# Side-chain requirements for a minibinder against a Campylobacterales mRNA interferase

The target was an mRNA interferase from Campylobacterales, possibly a single domain of the protein. Its binding site combined a largely nonpolar surface of helices and strands with neighbouring acidic residues and the C-terminal tail.

Target sequence: MKQGEIWYIDFNPTIGKEINKIRPAVIIDDDYLASCHMRFVMPLTTWQDKFADLPWIKQINPNRLNGLKNISGINVQQARYISTQRFVNQVGTIDIDSLNDIHAILIKLINPNLKII

The starting binder had 64 residues and met this site with two helices and its terminal loops.

Starting sequence: QKVKLSKEEQRYLNIYIIAEVFKKMEEDLDEELKKLYKKIVKLYEENREKIEKVLKKMGLEPVD

Here is the predicted structure of the unmutated complex.
Amino acid sequence: MKQGEIWYIDFNPTIGKEINKIRPAVIIDDDYLASCHMRFVMPLTTWQDKFADLPWIKQINPNRLNGLKNISGINVQQARYISTQRFVNQVGTIDIDSLNDIHAILIKLINPNLKII
Amino acid sequence: QKVKLSKEEQRYLNIYIIAEVFKKMEEDLDEELKKLYKKIVKLYEENREKIEKVLKKMGLEPVD
Repeated sequence: MKQGEIWYIDFNPTIGKEINKIRPAVIIDDDYLASCHMRFVMPLTTWQDKFADLPWIKQINPNRLNGLKNISGINVQQARYISTQRFVNQVGTIDIDSLNDIHAILIKLINPNLKII
Repeated sequence: QKVKLSKEEQRYLNIYIIAEVFKKMEEDLDEELKKLYKKIVKLYEENREKIEKVLKKMGLEPVD
């Protein structure tokens, strides 16, 4: 598990209970700064046109490296630590520009007092 | 518009991000994350100027 990888993750409250909570998410924390039991992730959802003006979601298009099948949204607002036991299988890896974009969005969401210069 | 960060600059940015995340989680951190948070705070304090420089390169600046 490395930063920028997309994994299917079991978000169910109890592991193995609900199939509908297995969703793709991207690992966003630096591997050097990571816990051995937890990774910081952002879940992905299928893109909808209504998302285009929202500041907390980043559009990502399928490509060979990321392994996505549909235009997706990276939900920065729902970023969370999740147990590595919940990781199912790797889908792919996002590009560095997309990783930088979601980091910038997260910074603005967690510290709204930052000024743009 | 796209800012390119070196590997070292990306690490400084990530120190900032995780420090701010843990700051918001403060009371919800388990013991392992609390240990990691102490490490992150130390790294942040030791590298404050470099972290601020990376934020500026990204077009951001803390308001203090």

All structures and effects on binding were computed, and are presumably fair estimates rather than measurements. Each variant was made from the best design so far, called the parent, and compared with it. Residues belong to the binder unless assigned to the target.

## 1. G59->A

G59, in the C-terminal loop, formed a backbone hydrogen bond with target I117. Judged against the parent, alanine conferred no appreciable change in predicted binding and was not kept. The bond persisted, consistent with its needing no side chain.

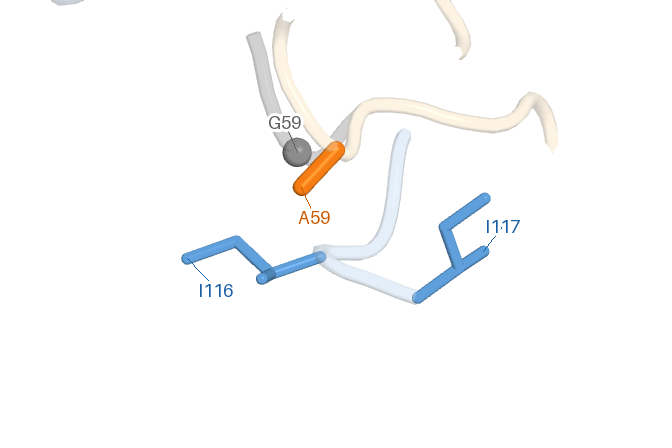
G59->A beside target I116 and I117, with the old residue gray, the new orange and the target's residues blue. The close-ups each come from a single predicted structure, whose polar contacts are dashed; the discussion ignores those that don't recur across predictions.

## 2. L55->M + M58->Y + V63->E

L55 grazed target I107, M58 rested on target A104, and V63 lay along target N113, L114 and K115. The complex was predicted to form less readily, so the parent stayed. Y58 hydrogen-bonded to the backbone of target N100, but E63 retained only target K115. Reduced packing along the tail may have outweighed the new bond.

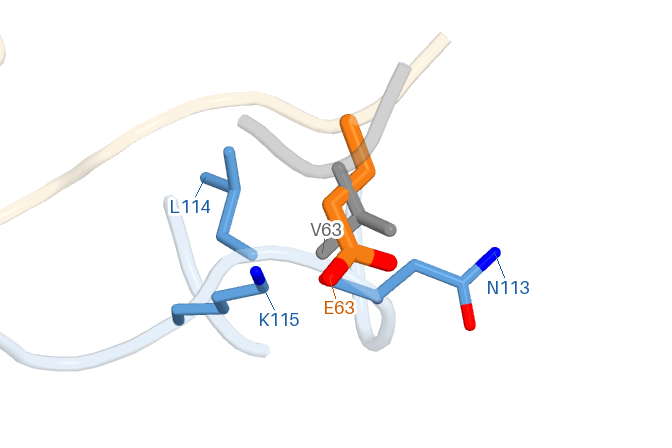
V63->E beside target N113, L114 and K115.

## 3. K2->W + I17->L + F22->Y + E32->N

On the target, K2 touched D97, I17 met H103 and I107, F22 met Y81, and E32 hydrogen-bonded to H37. This variant performed far worse than the parent in prediction and was dropped. It could not be placed reliably, leaving the responsible swap unknown.

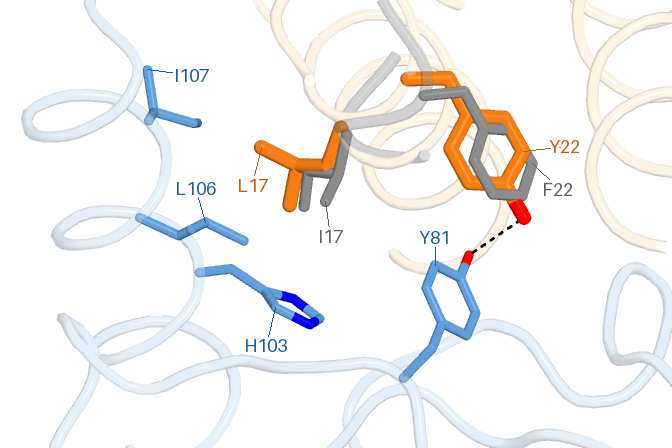
I17->L + F22->Y with target Y81, H103, L106 and I107.

## 4. L13->H

L13, in the first helix, leaned on target I107. The predicted consequence of histidine was a large loss in complex formation, and leucine stayed. No dependable binding arrangement emerged; a polar ring plausibly suited this aliphatic partner poorly.

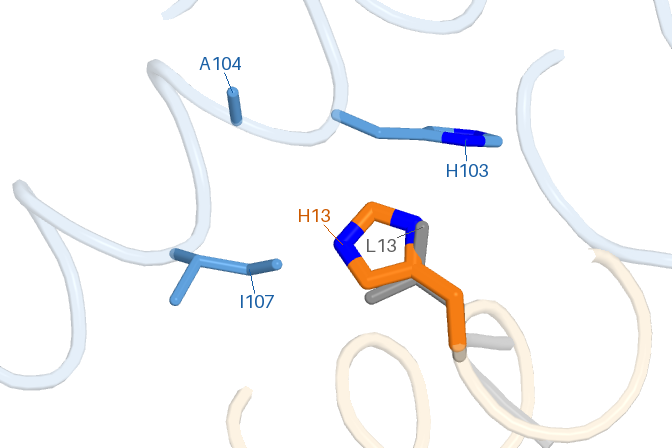
L13->H, superimposed on the parent's pose, near target H103, A104 and I107.

## 5. Q10->R + Y16->F + E32->D

Q10 skimmed target I96 and N100, Y16 contacted target I107 and hydrogen-bonded to target N111, and E32 bonded to target H37. Together the swaps improved predicted binding, giving a new parent. R10 settled against target I96 and F16 against target I107 and L114, while D32 lost its hydrogen bond. E20 took over the bond to target N111, perhaps making the tyrosine hydroxyl dispensable.

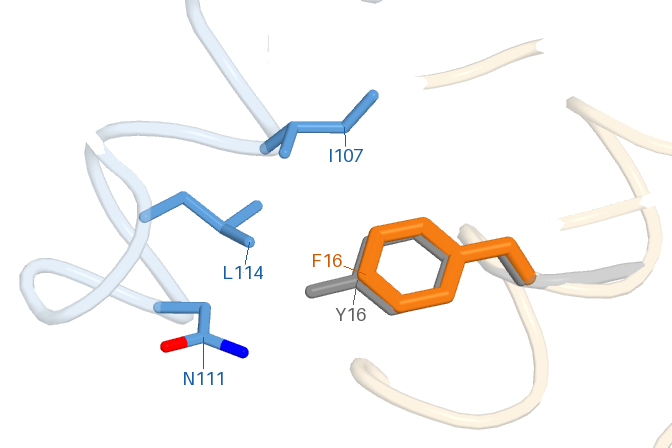
Y16->F among target I107, N111 and L114.

## 6. I18->V + L60->S + E61->D

I18 lightly touched target D29, F40 and Y81, L60 covered target I107, and E61 paired with the backbone of target K115. The complex was expected to form far less readily, and the variant was discarded. V18 only grazed target Y81, S60 shifted to target L114, and D61 lost the backbone bond. The shorter side chains probably loosened the C-terminal loop's hold.

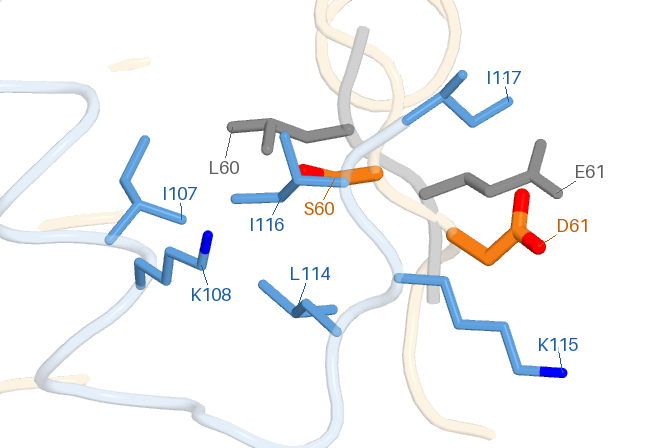
L60->S + E61->D near target I107, L114, K115 and I117.

## 7. V21->I

V21, in the first helix, sat against target F40. The isoleucine variant performed worse in prediction and was set aside. That contact survived, but binder L33 lost target M38 and Y81, suggesting that the extra methyl group displaced the second helix.

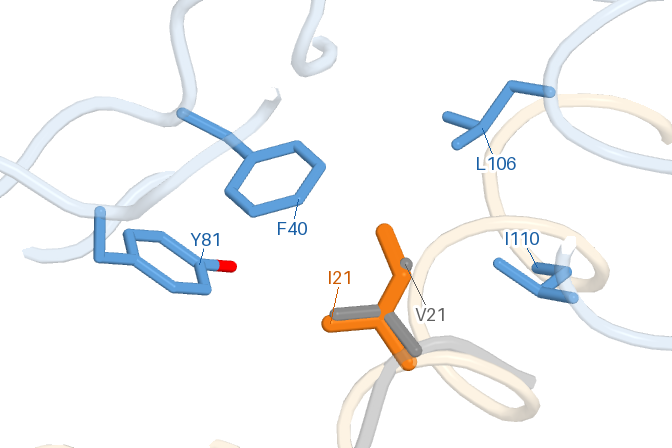
V21->I among target F40, Y81, L106 and I110.

## 8. K2->R + K24->E + D32->E + L36->E

On the target, K2 grazed D97 and D32 grazed S35 and H37, while K24 rested on I110 and L36 on L33 and S35. A large loss in complex formation was predicted, leaving the parent in place. No trustworthy pose was found, although introducing carboxylates at nonpolar contacts made positions 24 and 36 reasonable suspects.

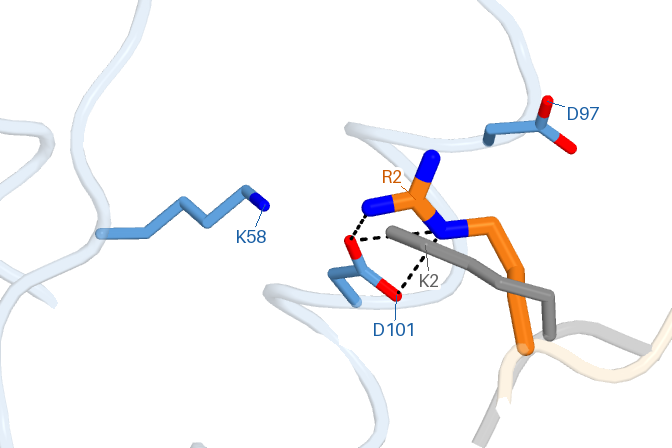
K2->R near target K58, D97 and D101.

## 9. V3->Y

V3, in the N-terminal loop, scarcely reached target N100. Tyrosine left predicted binding essentially unchanged and was not adopted. It contacted that residue more fully, but packing on a polar edge apparently offered little.

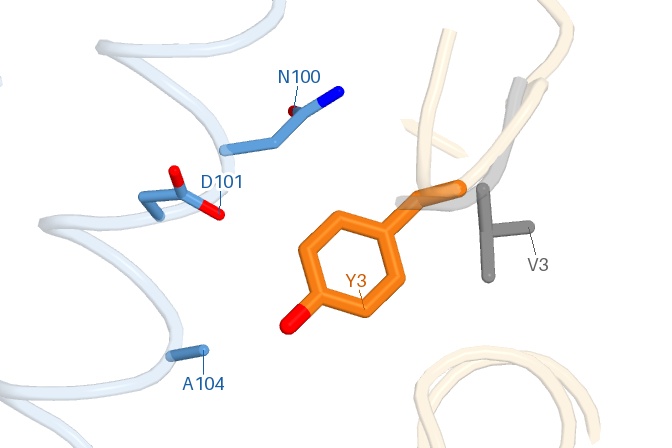
V3->Y beside target N100, D101 and A104.

## 10. K2->R

K2 made only marginal contact with target D97. With arginine alone, the complex was expected to form about as readily, so lysine stayed. R2 formed a salt bridge with target D101 but approached target K58, whose like charge may have offset the attraction.

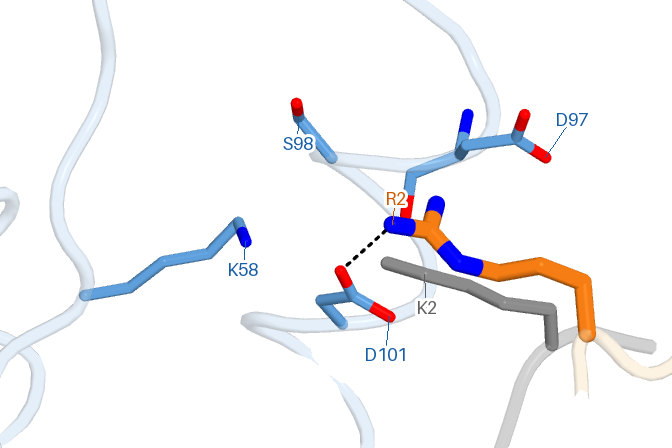
K2->R with target K58, D97, S98 and D101.

## 11. K2->R + N14->L + F22->L + L60->Y

On the target, K2 grazed D97, N14 hydrogen-bonded to Q3 and touched D30, F22 met Y81, and L60 met I107. This variant outperformed the parent in prediction and replaced it. R2 formed salt bridges with target D97 and D101, and L14 nestled among target D29, D30, L33 and H103. L22 kept target Y81, while Y60 added target L114. Broader packing likely helped, since arginine alone had changed little, but no single swap could be credited.

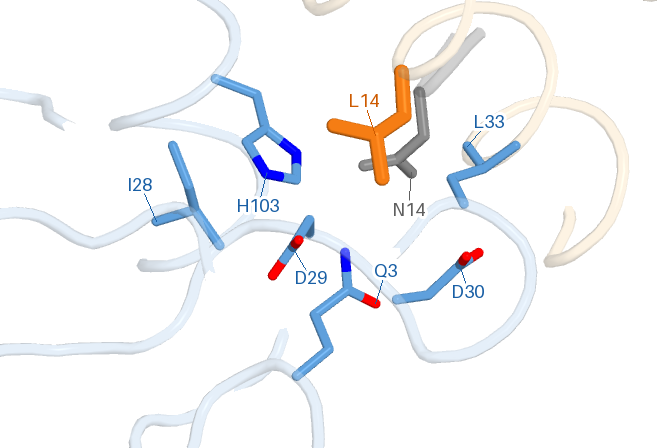
N14->L among target Q3, D29, D30, L33 and H103.

## 12. R2->Q + R10->K + L22->F + L33->Q

On the target, R2 paired with D97 and D101, R10 touched I96, L22 met Y81, and binder L33 spanned M38 and Y81. The computed result was a large loss in complex formation, and the parent stood. Q2 traded its salt bridges for a hydrogen bond, K10 made only faint contact, and Q33 lost target Y81, which F22 retained. Placing a polar amide against target M38 may have been especially costly.

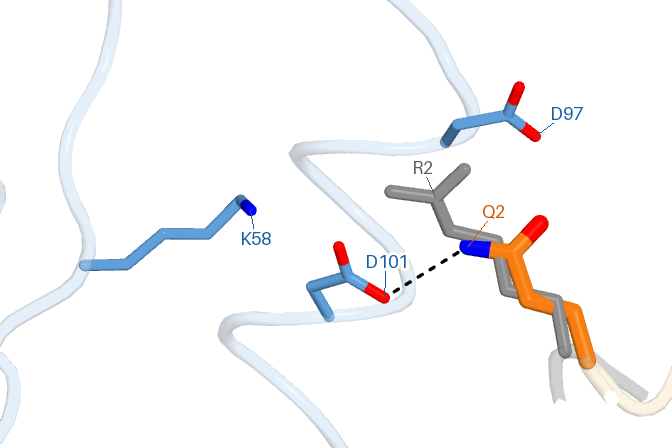
R2->Q near target K58, D97 and D101.

## 13. R10->M

R10, early in the first helix, lay against target I96. Methionine conferred no clear change in predicted binding and was not retained. It also reached target L99, N100 and H103, but L13 lost target I107 and K24 lost target I110, so gains and losses possibly cancelled.

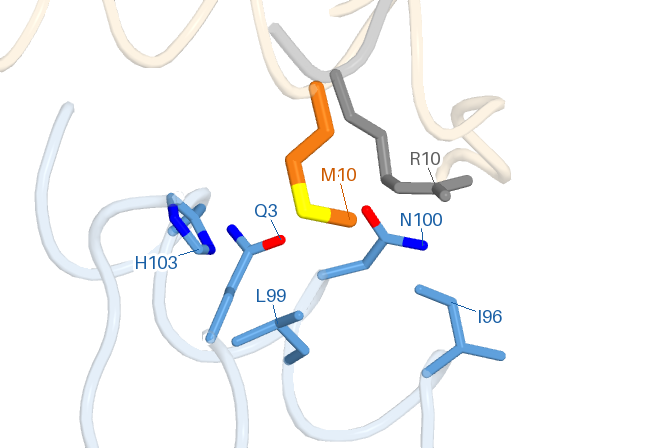
R10->M beside target I96, L99, N100 and H103.

## 14. V63->I

V63, near the binder's C-terminus, no longer had a consistent target contact. With isoleucine, the complex was predicted to form more readily, and this variant became the parent. I63 also lacked a stable partner. Elsewhere R11 gained packing against target D30 and K39 against target Y32, but the contacts did not directly explain the improvement.

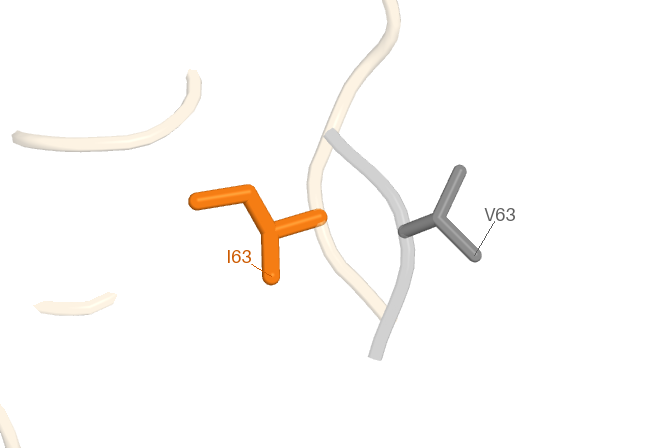
V63->I, with no target residue near enough to be drawn.

## 15. F16->M + K39->E + G59->N

F16 touched target L114, K39 lay against target Y32 and hydrogen-bonded to its backbone, and G59 bonded to target I117. The variant performed worse in prediction and was dropped. M16 shifted to target I107, E39 disengaged, and N59 preserved the backbone bond. Glutamate cannot replace lysine as a hydrogen-bond donor, which may have contributed.

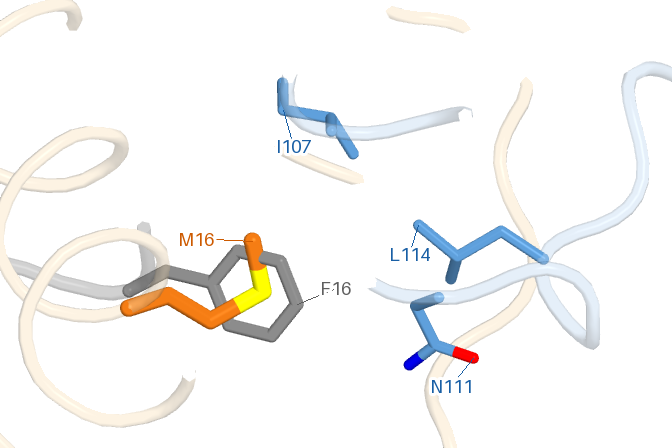
F16->M among target I107, N111 and L114.

## 16. I15->F

I15, in the first helix, pressed against target L33. Phenylalanine brought a large predicted loss in complex formation, so isoleucine remained. The ring kept the contact, but I18 lost target L33 and K39 lost its packing with target Y32, suggesting that the added bulk crowded its neighbours.

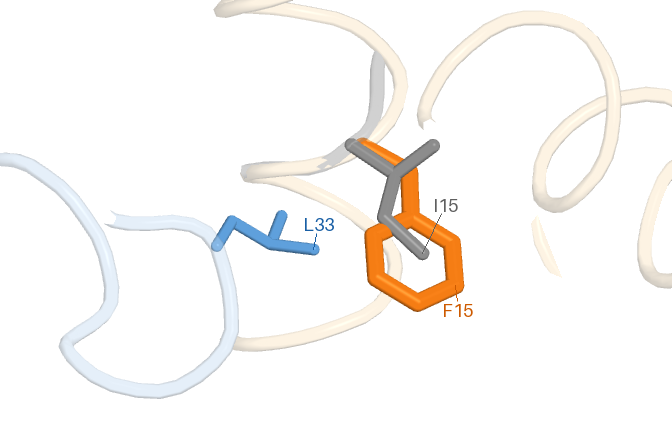
I15->F against target L33.

## 17. R2->K + F16->L + D32->L + K39->F

On the target, R2 formed a salt bridge with D101, F16 met L114, D32 touched H37, and K39 bonded to Y32. These swaps greatly diminished predicted binding and were not kept. K2 and binder L32 retained those partners, but L16 shifted to target I107 and F39 lacked the hydrogen bond. V21 and K24 also lost packing with target I110, implying a less well seated first helix.

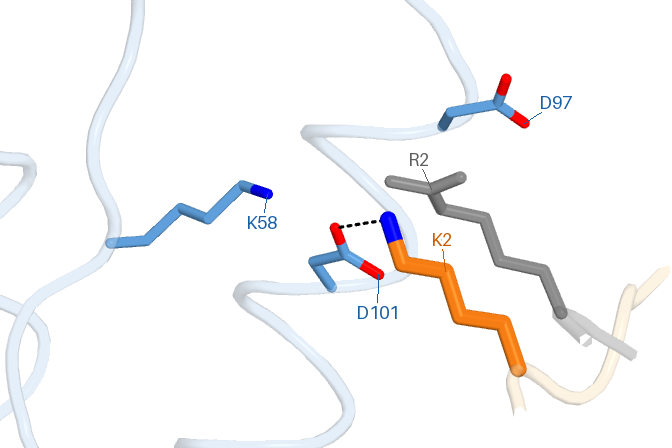
R2->K near target K58, D97 and D101.

## The resulting design and the target's preferences

Variant 14 was the best design, with a confidently modelled interface and far better predicted binding than the start. It carried K2->R + Q10->R + N14->L + Y16->F + F22->L + E32->D + L60->Y + V63->I.

Final sequence: QRVKLSKEERRYLLIFIIAEVLKKMEEDLDEDLKKLYKKIVKLYEENREKIEKVLKKMGYEPID

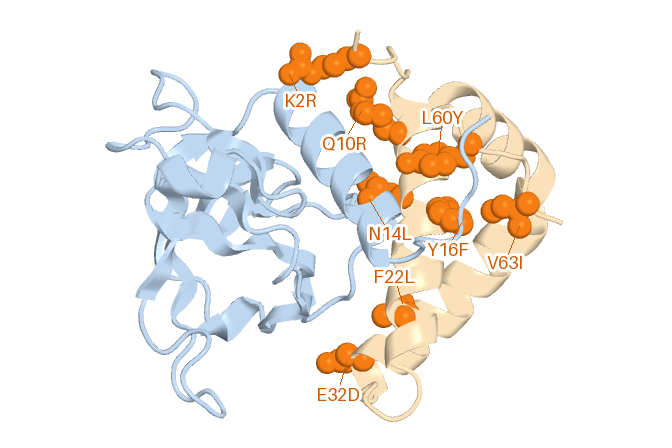
The final complex, with the target pale blue, the binder pale orange and side chains differing from the start as orange spheres.

The predictions favored a closely fitted nonpolar face on the first helix: L13 and I17 against target I107, I15 and I18 against target L33, and a compact V21 against target F40 and I110. Leucines at 14 and 22 and aromatic rings at 16 and 60, both beside target L114, belonged to favorable combinations but were never tested alone. On the second helix, the favored design placed leucines at 33 and 36 against target Y81 and a hydrogen-bond donor at 39 beside target Y32. Its C-terminal loop paired with the backbone of target K115 and I117, and isoleucine was preferred at 63 for unclear reasons.

The predictions disfavored extra bulk at 15 or 21 and histidine at 13. Less certainly, because the swaps came in groups, they argued against polar replacements at 33, 36 or 60 and acids at 24 or 39. Added peripheral contacts at 2, 3 or 10 brought little predicted benefit on their own.